The site on the target, a putative bacterial 4-hydroxy-4-methyl-2-oxoglutarate aldolase, posed a problem of mixed chemistry. Its helices and loops placed aromatic rings, prolines and alanines among arginines and glutamates, so a binder had to cover nonpolar surface while accommodating charged groups that are costly to remove from water.

The target sequence was: MVARLSYEQLSALRRIDSPTISNAIETFNVRPRVAGYVGYDIRCMFPDLPPTLGYAVTCTVDSTTEGREGIGFNKLYELLKDAPKPAIVVMQDVGPDRVRSCHAGEVMATTMKHLGAVGILTDGGLRDAREVHAMGGFQFFCAGLVVSHGNPICVSVGDEVTISGMRVRCGDLLHGDINGVVHIPDECADKVAEAAYRIWAREEETMRQIAGSQISFSGSEIKH

The starting design, a helical minibinder of 63 residues, was: MVTFKELMSKYGSQSRNPEEKAKYVSDEMEELFAKIVKGTITDEELARFYKLLAEIDKKLDDF

Backbone model:
């Protein structure tokens, strides 16, 4: 699937909050409504940054196993270098102790940003939040902050992963903000921003009706 | 009728200066936006709308 969006299309999507993106996707009926987003245990660590939009680059990682051999993070960086940009590095924890894991800090985040990533999405932990936030233009979506990286290894790169209920393949377009992360399916990606702006207009009209009148509920529908 | 200028000033860009961006919304953008709302916009018109929006962002060095 070669559904790369133009700079202008990506820019239009980046301006929209993730919940409105999610609502827009639902109008296309291309998947169950409970598919394609992360659960609430995935937190956006820099909520003051604008929405994050990027093509997924996937890996599986472990930081809590003693002596496990991996394939090296250079394989991840090689995949990221050649991937569509902007990119989001998606790291599924496959270790025994996810809540104590840490898969990246300042050095890795700096490397990823240099290679064209705009953020990390993981179901494990990250660190160095202050330093990474100060870089600008790089978001952390993770289960929490963990002070120690333990024994960090990259187990695999490029495979489909699952982050808190959301399946992710390399090249999947992801949109995220303070509310979490949603996958924008290829089937509708070029139409989502248009649908989102239409939803915004309708929602603003509804909000004006609520603010300006005594709205009758016997014949009215109030939309979110 | 809600205008694109109003949406940009209130909800639009998630940027530092949504009210400043709203000032650059042209009559052409409003006409295209009305077609978005009505569901009558063509692919070429939509591409034009996105191009105009991106030009505002570049002009204000916002993204």
């Amino acid at each position: 699937m070669v559904a790369r969006l133009s700079y202008e299309q990506l820019s239009a999507l980046r301006r929209i909050d993730s919940p409105t993106i999610s609502n827009a996707i639902e109008t296309f009926n291309v998947r169950p409504r409970v598919a394609g987003y992360v659960g609430y245990d995935i937190r956006c660590m820099f909520p003051d940054l604008p929405p994050t939009l990027g093509y997924a680059v996937t890996c599986t990682v472990d930081s809590t196993t003693e002596g496990r051999e991996g394939i090296g993070f250079n394989k991840l960086y090689e995949l990221l270098k050649d991937a569509p940009k902007p990119a989001i590095v998606v790291m599924q924890d496959v270790g025994p102790d996810r809540v104590r894991s840490c898969h990246a800090g300042e050095v890795m985040a700096t490397t990823m940003k240099h290679l064209g990533a705009v953020g990390i999405l993981t179901d494990g932990g990250l660190r160095d939040a202050r330093e990474v936030h100060a870089m600008g233009g790089f978001q952390f979506f993770c289960a929490g902050l963990v002070v120690s990286h333990g024994n960090p290894i990259c187990v695999s790169v490029g495979d489909e992963v699952t982050i808190s209920g959301m399946r992710v393949r390399c090249g999947d377009l992801l949109h995220g903000d303070i509310n979490g992360v949603v996958h924008i399916p290829d089937e509708c990606a070029d139409k989502v921003a248009e649908a989102a702006y239409r939803i915004w207009a309708r929602e603003e009209e509804t909000m004006r009706q609520i603010a300006g009148s005594q709205i009758s509920f016997s014949g009215s529908e109030i939309k979110h | 009728m809600v205008t694109f200028k109003e949406l940009m000033s209130k909800y639009g860009s998630q940027s530092r200066n949504p009210e400043e961006k709203a000032k650059y919304v042209s009559d052409e953008m409003e006409e295209l936006f009305a077609k978005i709302v009505k569901g009558t916009i063509t692919d070429e018109e939509l591409a034009r709308f996105y191009k105009l929006l991106a030009e505002i962002d570049k002009k204000l060095d916002d993204f």

All structures and binding outcomes described here came from computation, and none was measured. Each new design was made from the running best, initially the starting sequence, and compared with it.

The mutation F63W amounted to a neutral change in predicted binding. At the binder's C-terminus, Phe63 had rested against target Arg15 and Pro50. Tryptophan kept only the proline contact, so the larger ring offered no evident advantage, and phenylalanine was retained.

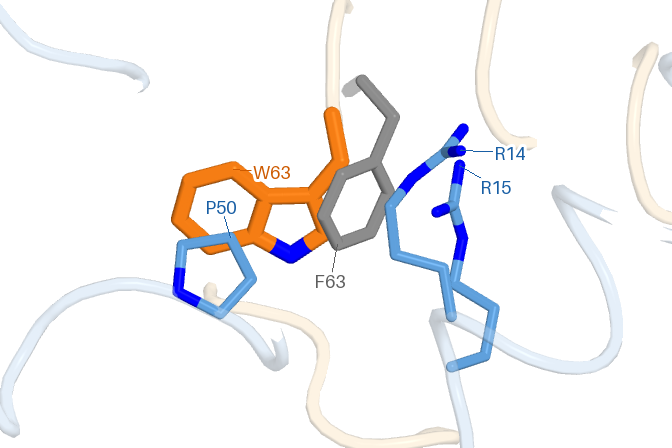
F63W beside target Arg14, Arg15 and Pro50, with the old side chain in gray, the new one in orange and target residues in blue. In every panel, a dashed line is a polar contact in that particular model; a bond that most other predictions lack is treated as absent in the text.

Y11F appeared to leave modelled binding unchanged. The binder's loop residue Tyr11 had lain against target Trp200 and Glu204 and hydrogen-bonded to the latter, whereas phenylalanine, lacking the hydroxyl, only grazed them. That bond was perhaps worth little, or was offset by a new backbone hydrogen bond from binder Val2 to target Glu205. Tyrosine stayed.

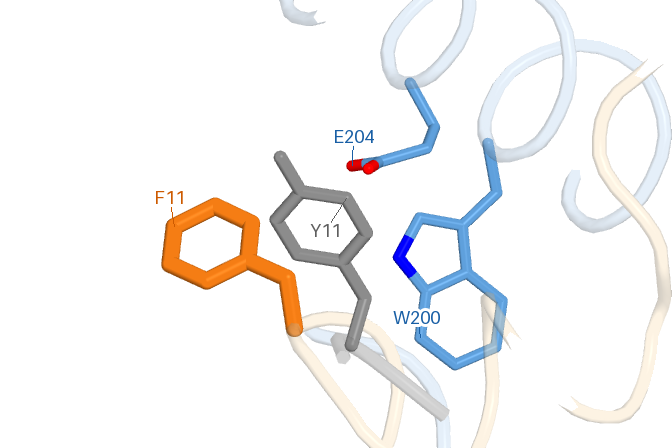
Y11F with target Trp200 and Glu204.

With I36Q, predicted affinity fell far below that of the running best, and the mutation was discarded. Ile36, in the binder's third helix, had packed against target Glu194 while its backbone hydrogen-bonded to Arg198. The glutamine design could not be placed reliably on the target, suggesting that a polar amide was a poor substitute for the branched hydrocarbon.

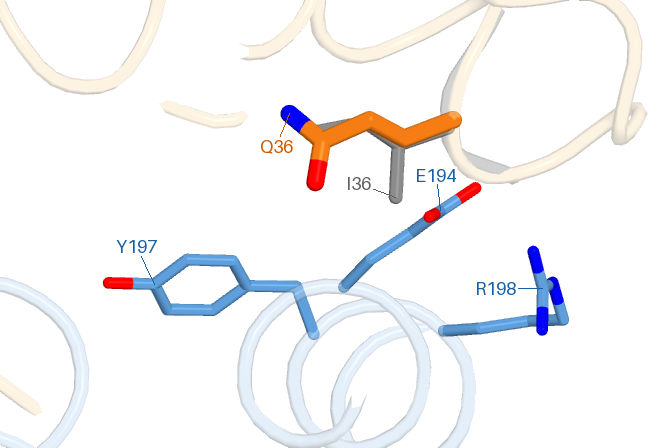
I36Q with target Glu194, Tyr197 and Arg198.

The net computed effect of Q14V was neutral. Binder Gln14, in a loop, had contacted target Pro51, and valine reached Arg15 as well. The added contact brought no discernible benefit, and the running best stood.

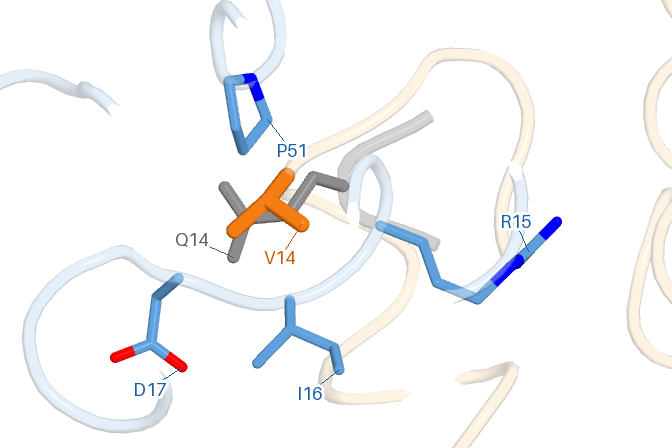
Q14V with target Arg15, Ile16, Asp17 and Pro51.

V2M seemed neither to help nor to hurt predicted binding, and was not kept. Near the binder's N-terminus, methionine lay along target Glu204, Glu205 and Arg208 just as valine had. Either side chain could presumably cover the aliphatic stems of these charged residues.

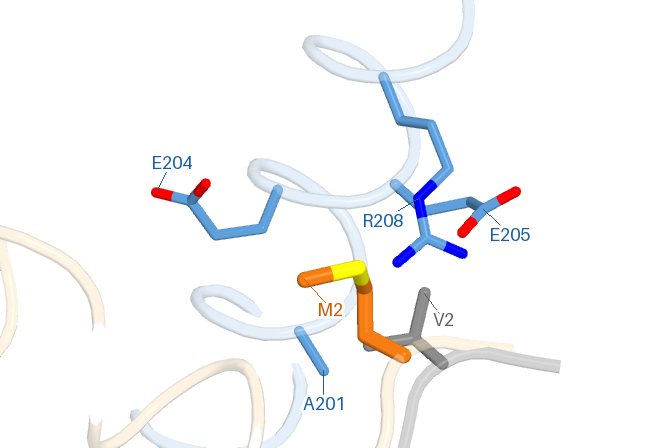
V2M with target Ala201, Glu204, Glu205 and Arg208.

The F63Y design matched the running best in expected affinity and did not replace it. Tyrosine preserved the terminal ring's contacts with target Arg15 and Pro50. Together with the tryptophan result, this suggested little preference among these aromatic side chains.

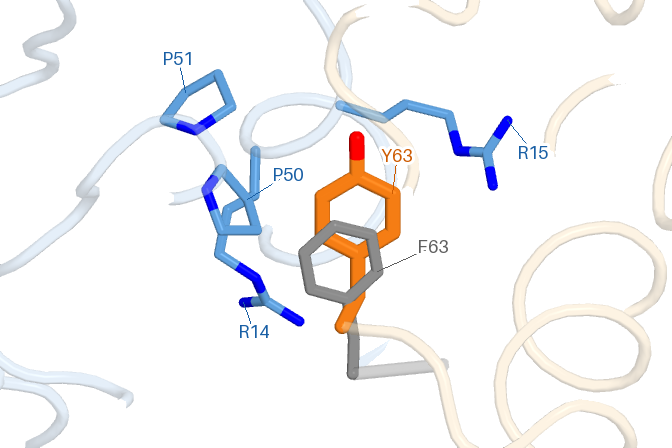
F63Y with target Arg14, Arg15, Pro50 and Pro51.

I36D was a large setback for predicted binding and was rejected. No dependable bound arrangement emerged, so new contacts could not be assigned. A carboxylate where isoleucine had met target Glu194 would invite repulsion, but neutral glutamine had also fared badly, making the loss of nonpolar packing the likelier shared cause.

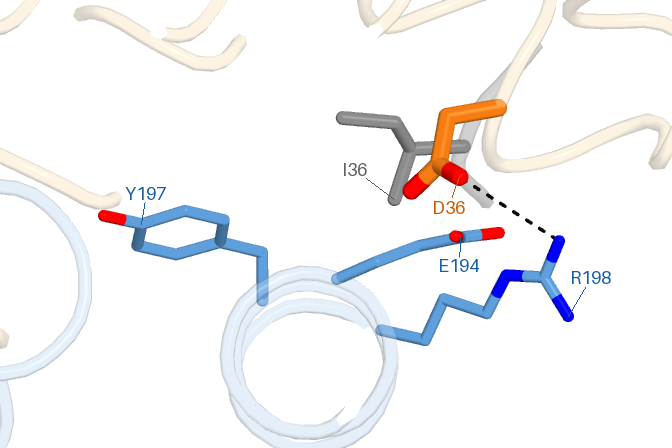
I36D with target Glu194, Tyr197 and Arg198.

K21F appeared to help modelled binding, and this design became the running best. Lys21, in the binder's second helix, had held its positive charge near target Arg15. Phenylalanine instead packed against that arginine, plausibly exchanging repulsion for the favorable association of a ring with a guanidinium group. Elsewhere, binder Met8 gained contact with target Trp200, and binder Ala54 with target Tyr7 and Glu8, while binder Leu7 and Ile41 lost some packing.

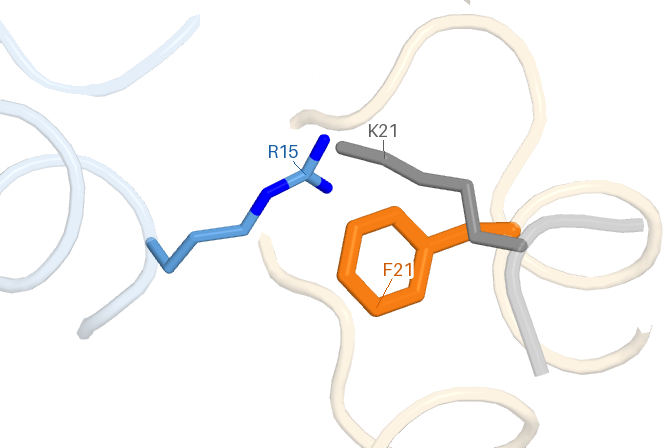
K21F with target Arg15.

For L7I/I36K/V37Y, computed affinity dropped sharply relative to the running best, and none of the mutations was kept. Leu7, in the binder's first helix, had touched target Trp200. In the third helix, Ile36 had engaged target Arg198, and Val37 had only skimmed the nearby surface. The new design had no trustworthy placement. Losing Ile36 was a reasonable suspect given the earlier results, but the three effects could not be separated.

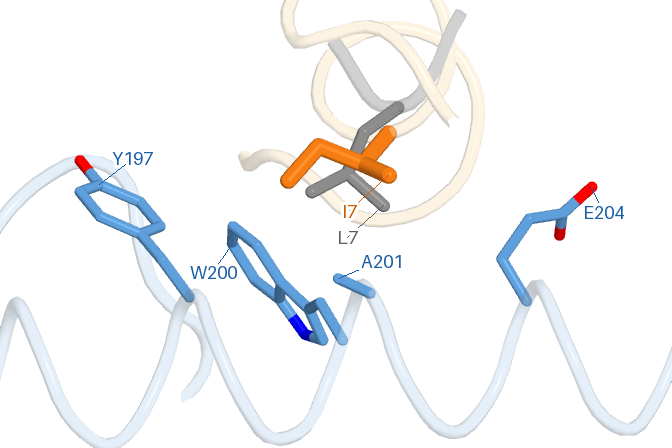
L7I with target Tyr197, Trp200, Ala201 and Glu204.

Y11R/S13Y/Q14P amounted to a large improvement in predicted binding and was carried forward alongside K21F. All three mutations lay in the loop after the binder's first helix. Arg11 kept the contact with target Trp200 but traded tyrosine's hydrogen bond to Glu204 for a salt bridge with Glu203. Where Ser13 had scarcely reached the target, Tyr13 settled against Arg15, Leu49, Pro50 and Pro51, hydrogen-bonded to the backbone of Asp48, and paired its own backbone with that of Arg15.

Binder Pro14, meanwhile, gave up the contacts that glutamine had by then made with target Pro47 and Leu49 through Pro51. Tyrosine thus took over much of that patch, while proline may have stiffened the binder loop. This design alone could not apportion the gain.

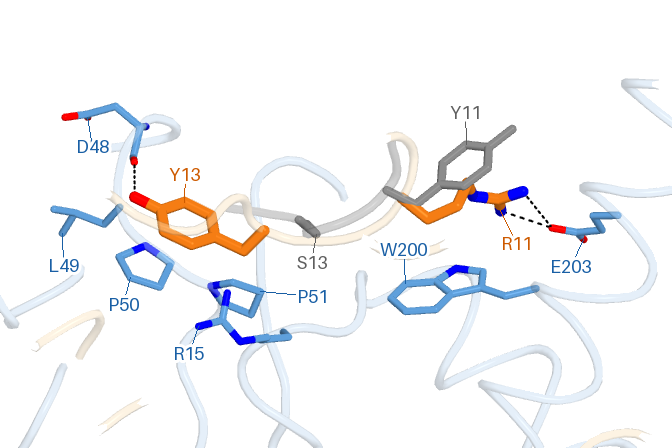
S13Y and Y11R with target Arg15, Asp48 through Pro51, Trp200 and Glu203.

R11F seemed to hurt computed binding severely, so arginine was retained. Phenylalanine lay against target Trp200 and Glu204 but could not form the salt bridge to Glu203. Binder Tyr13 also lost its bond to target Asp48, and binder Val2 lost some packing. Since tyrosine and phenylalanine had earlier been interchangeable here, arginine's advantage probably lay in its charge, which may also have helped position the loop.

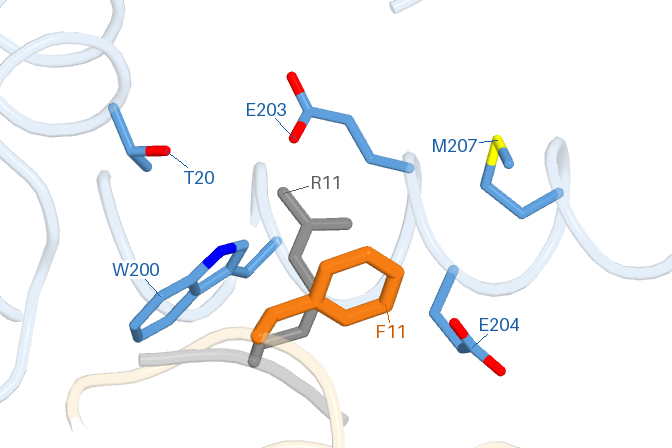
R11F with target Trp200, Glu203 and Glu204.

With M8L/D27P/F63W, expected affinity was far lower than that of the running best, and the design was set aside. In the binder's first helix, Met8 had leaned on target Arg15, which leucine hardly reached. Binder Trp63 kept target Pro50 but lost Arg14 and Arg15, and binder Tyr13 lost interactions with target Arg15 and Asp48. Binder position 27 made no persistent contact before or after, although proline could have disturbed the third helix. F63W had been neutral in an earlier background, but no single mutation could be blamed or cleared here.

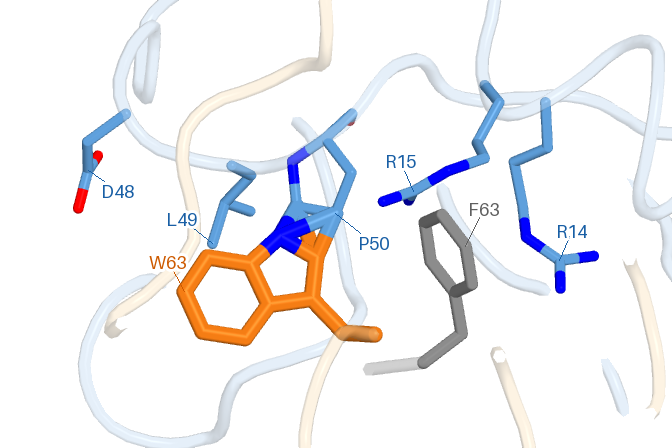
F63W with target Arg14, Arg15, Asp48, Leu49 and Pro50.

M8Y was, on balance, a setback for modelled binding, and methionine stayed. Tyrosine maintained the packing against target Arg15 and added a hydrogen bond to it, but binder Phe21 lost contact with that same arginine. The new ring may therefore have displaced an interaction more useful than the one it supplied.

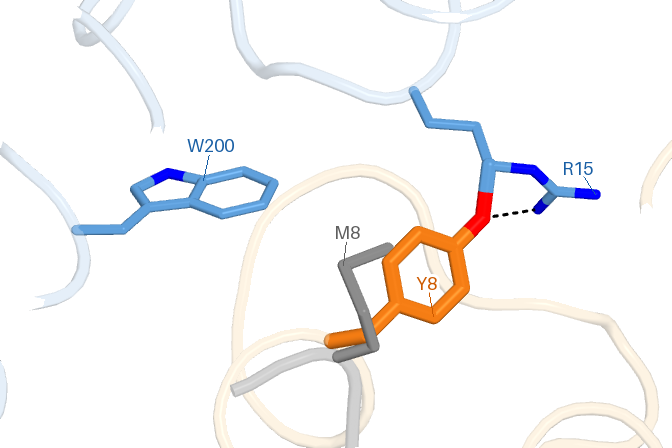
M8Y with target Arg15 and Trp200.

F21Q appeared to weaken predicted binding greatly and was not adopted. Glutamine hydrogen-bonded to target Arg15 in place of the ring's packing, and binder Tyr13 lost a backbone hydrogen bond to that residue. Because glutamine is also uncharged, the earlier benefit of K21F probably reflected the ring itself as well as any relief of repulsion.

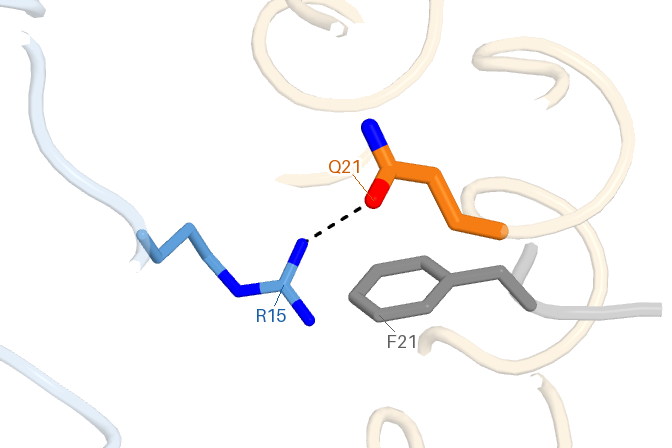
F21Q with target Arg15.

Y13A lowered computed affinity relative to the running best, so tyrosine was kept. Alanine preserved the backbone hydrogen bonds to target Arg15 and still touched Arg15 and Pro51, but no longer reached Leu49, Pro50 or the backbone of Asp48. The phenolic side chain thus seemed to contribute beyond the main-chain pairing.

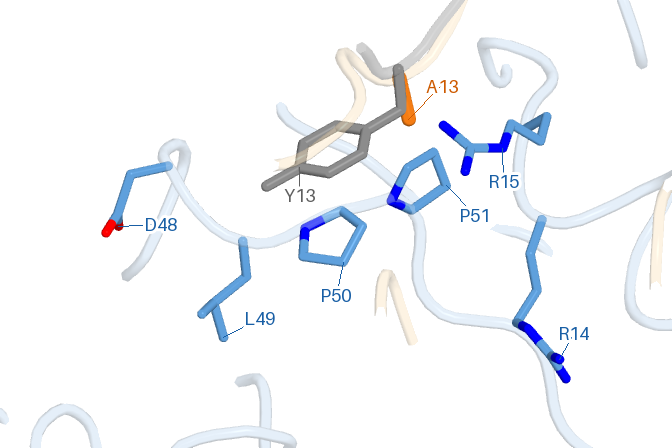
Y13A with target Arg14, Arg15 and Asp48 through Pro51.

The best design overall carried Y11R/S13Y/Q14P/K21F. Its interface was modelled with confidence, and its predicted binding was far better than that of the starting design.

Its sequence was: MVTFKELMSKRGYPSRNPEEFAKYVSDEMEELFAKIVKGTITDEELARFYKLLAEIDKKLDDF

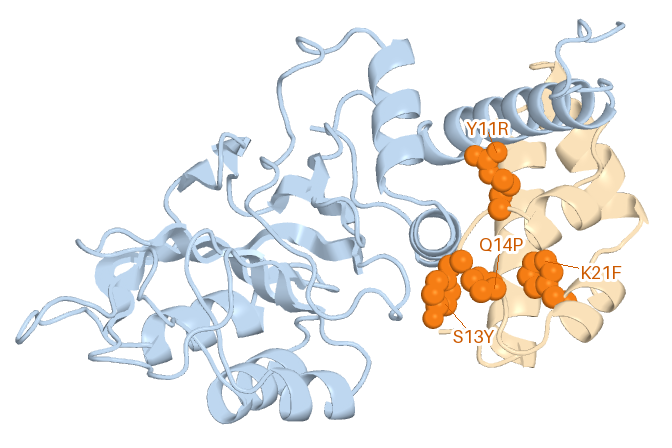
The final complex, with the target in pale blue, the binder in pale orange and the side chains changed by Y11R/S13Y/Q14P/K21F as orange spheres.

Taken together, the predictions favored a binder that surrounded target Arg15 with aromatic and nonpolar side chains: phenylalanine at position 21, flexible methionine at 8, and a tyrosine at 13 that also spanned the target loop from Asp48 to Pro51. They favored arginine at binder position 11, lying on target Trp200 and pairing with Glu203, and nonpolar isoleucine at 36 against target Glu194 and Tyr197. Binder Asp57 and Asp62 supplied counter-charges to target Arg15, and binder Phe4, Phe49 and Tyr50 covered helical surface, although none of these was varied.

Binder positions 2, 14 and 63 tolerated the single mutations tried. The predictions disfavored polar or charged residues at 21 and 36, loss of the positive charge at 11, truncation at 13 and a bulky ring at 8. Around target Arg15 in particular, a new hydrogen bond did not appear to compensate for lost aromatic packing.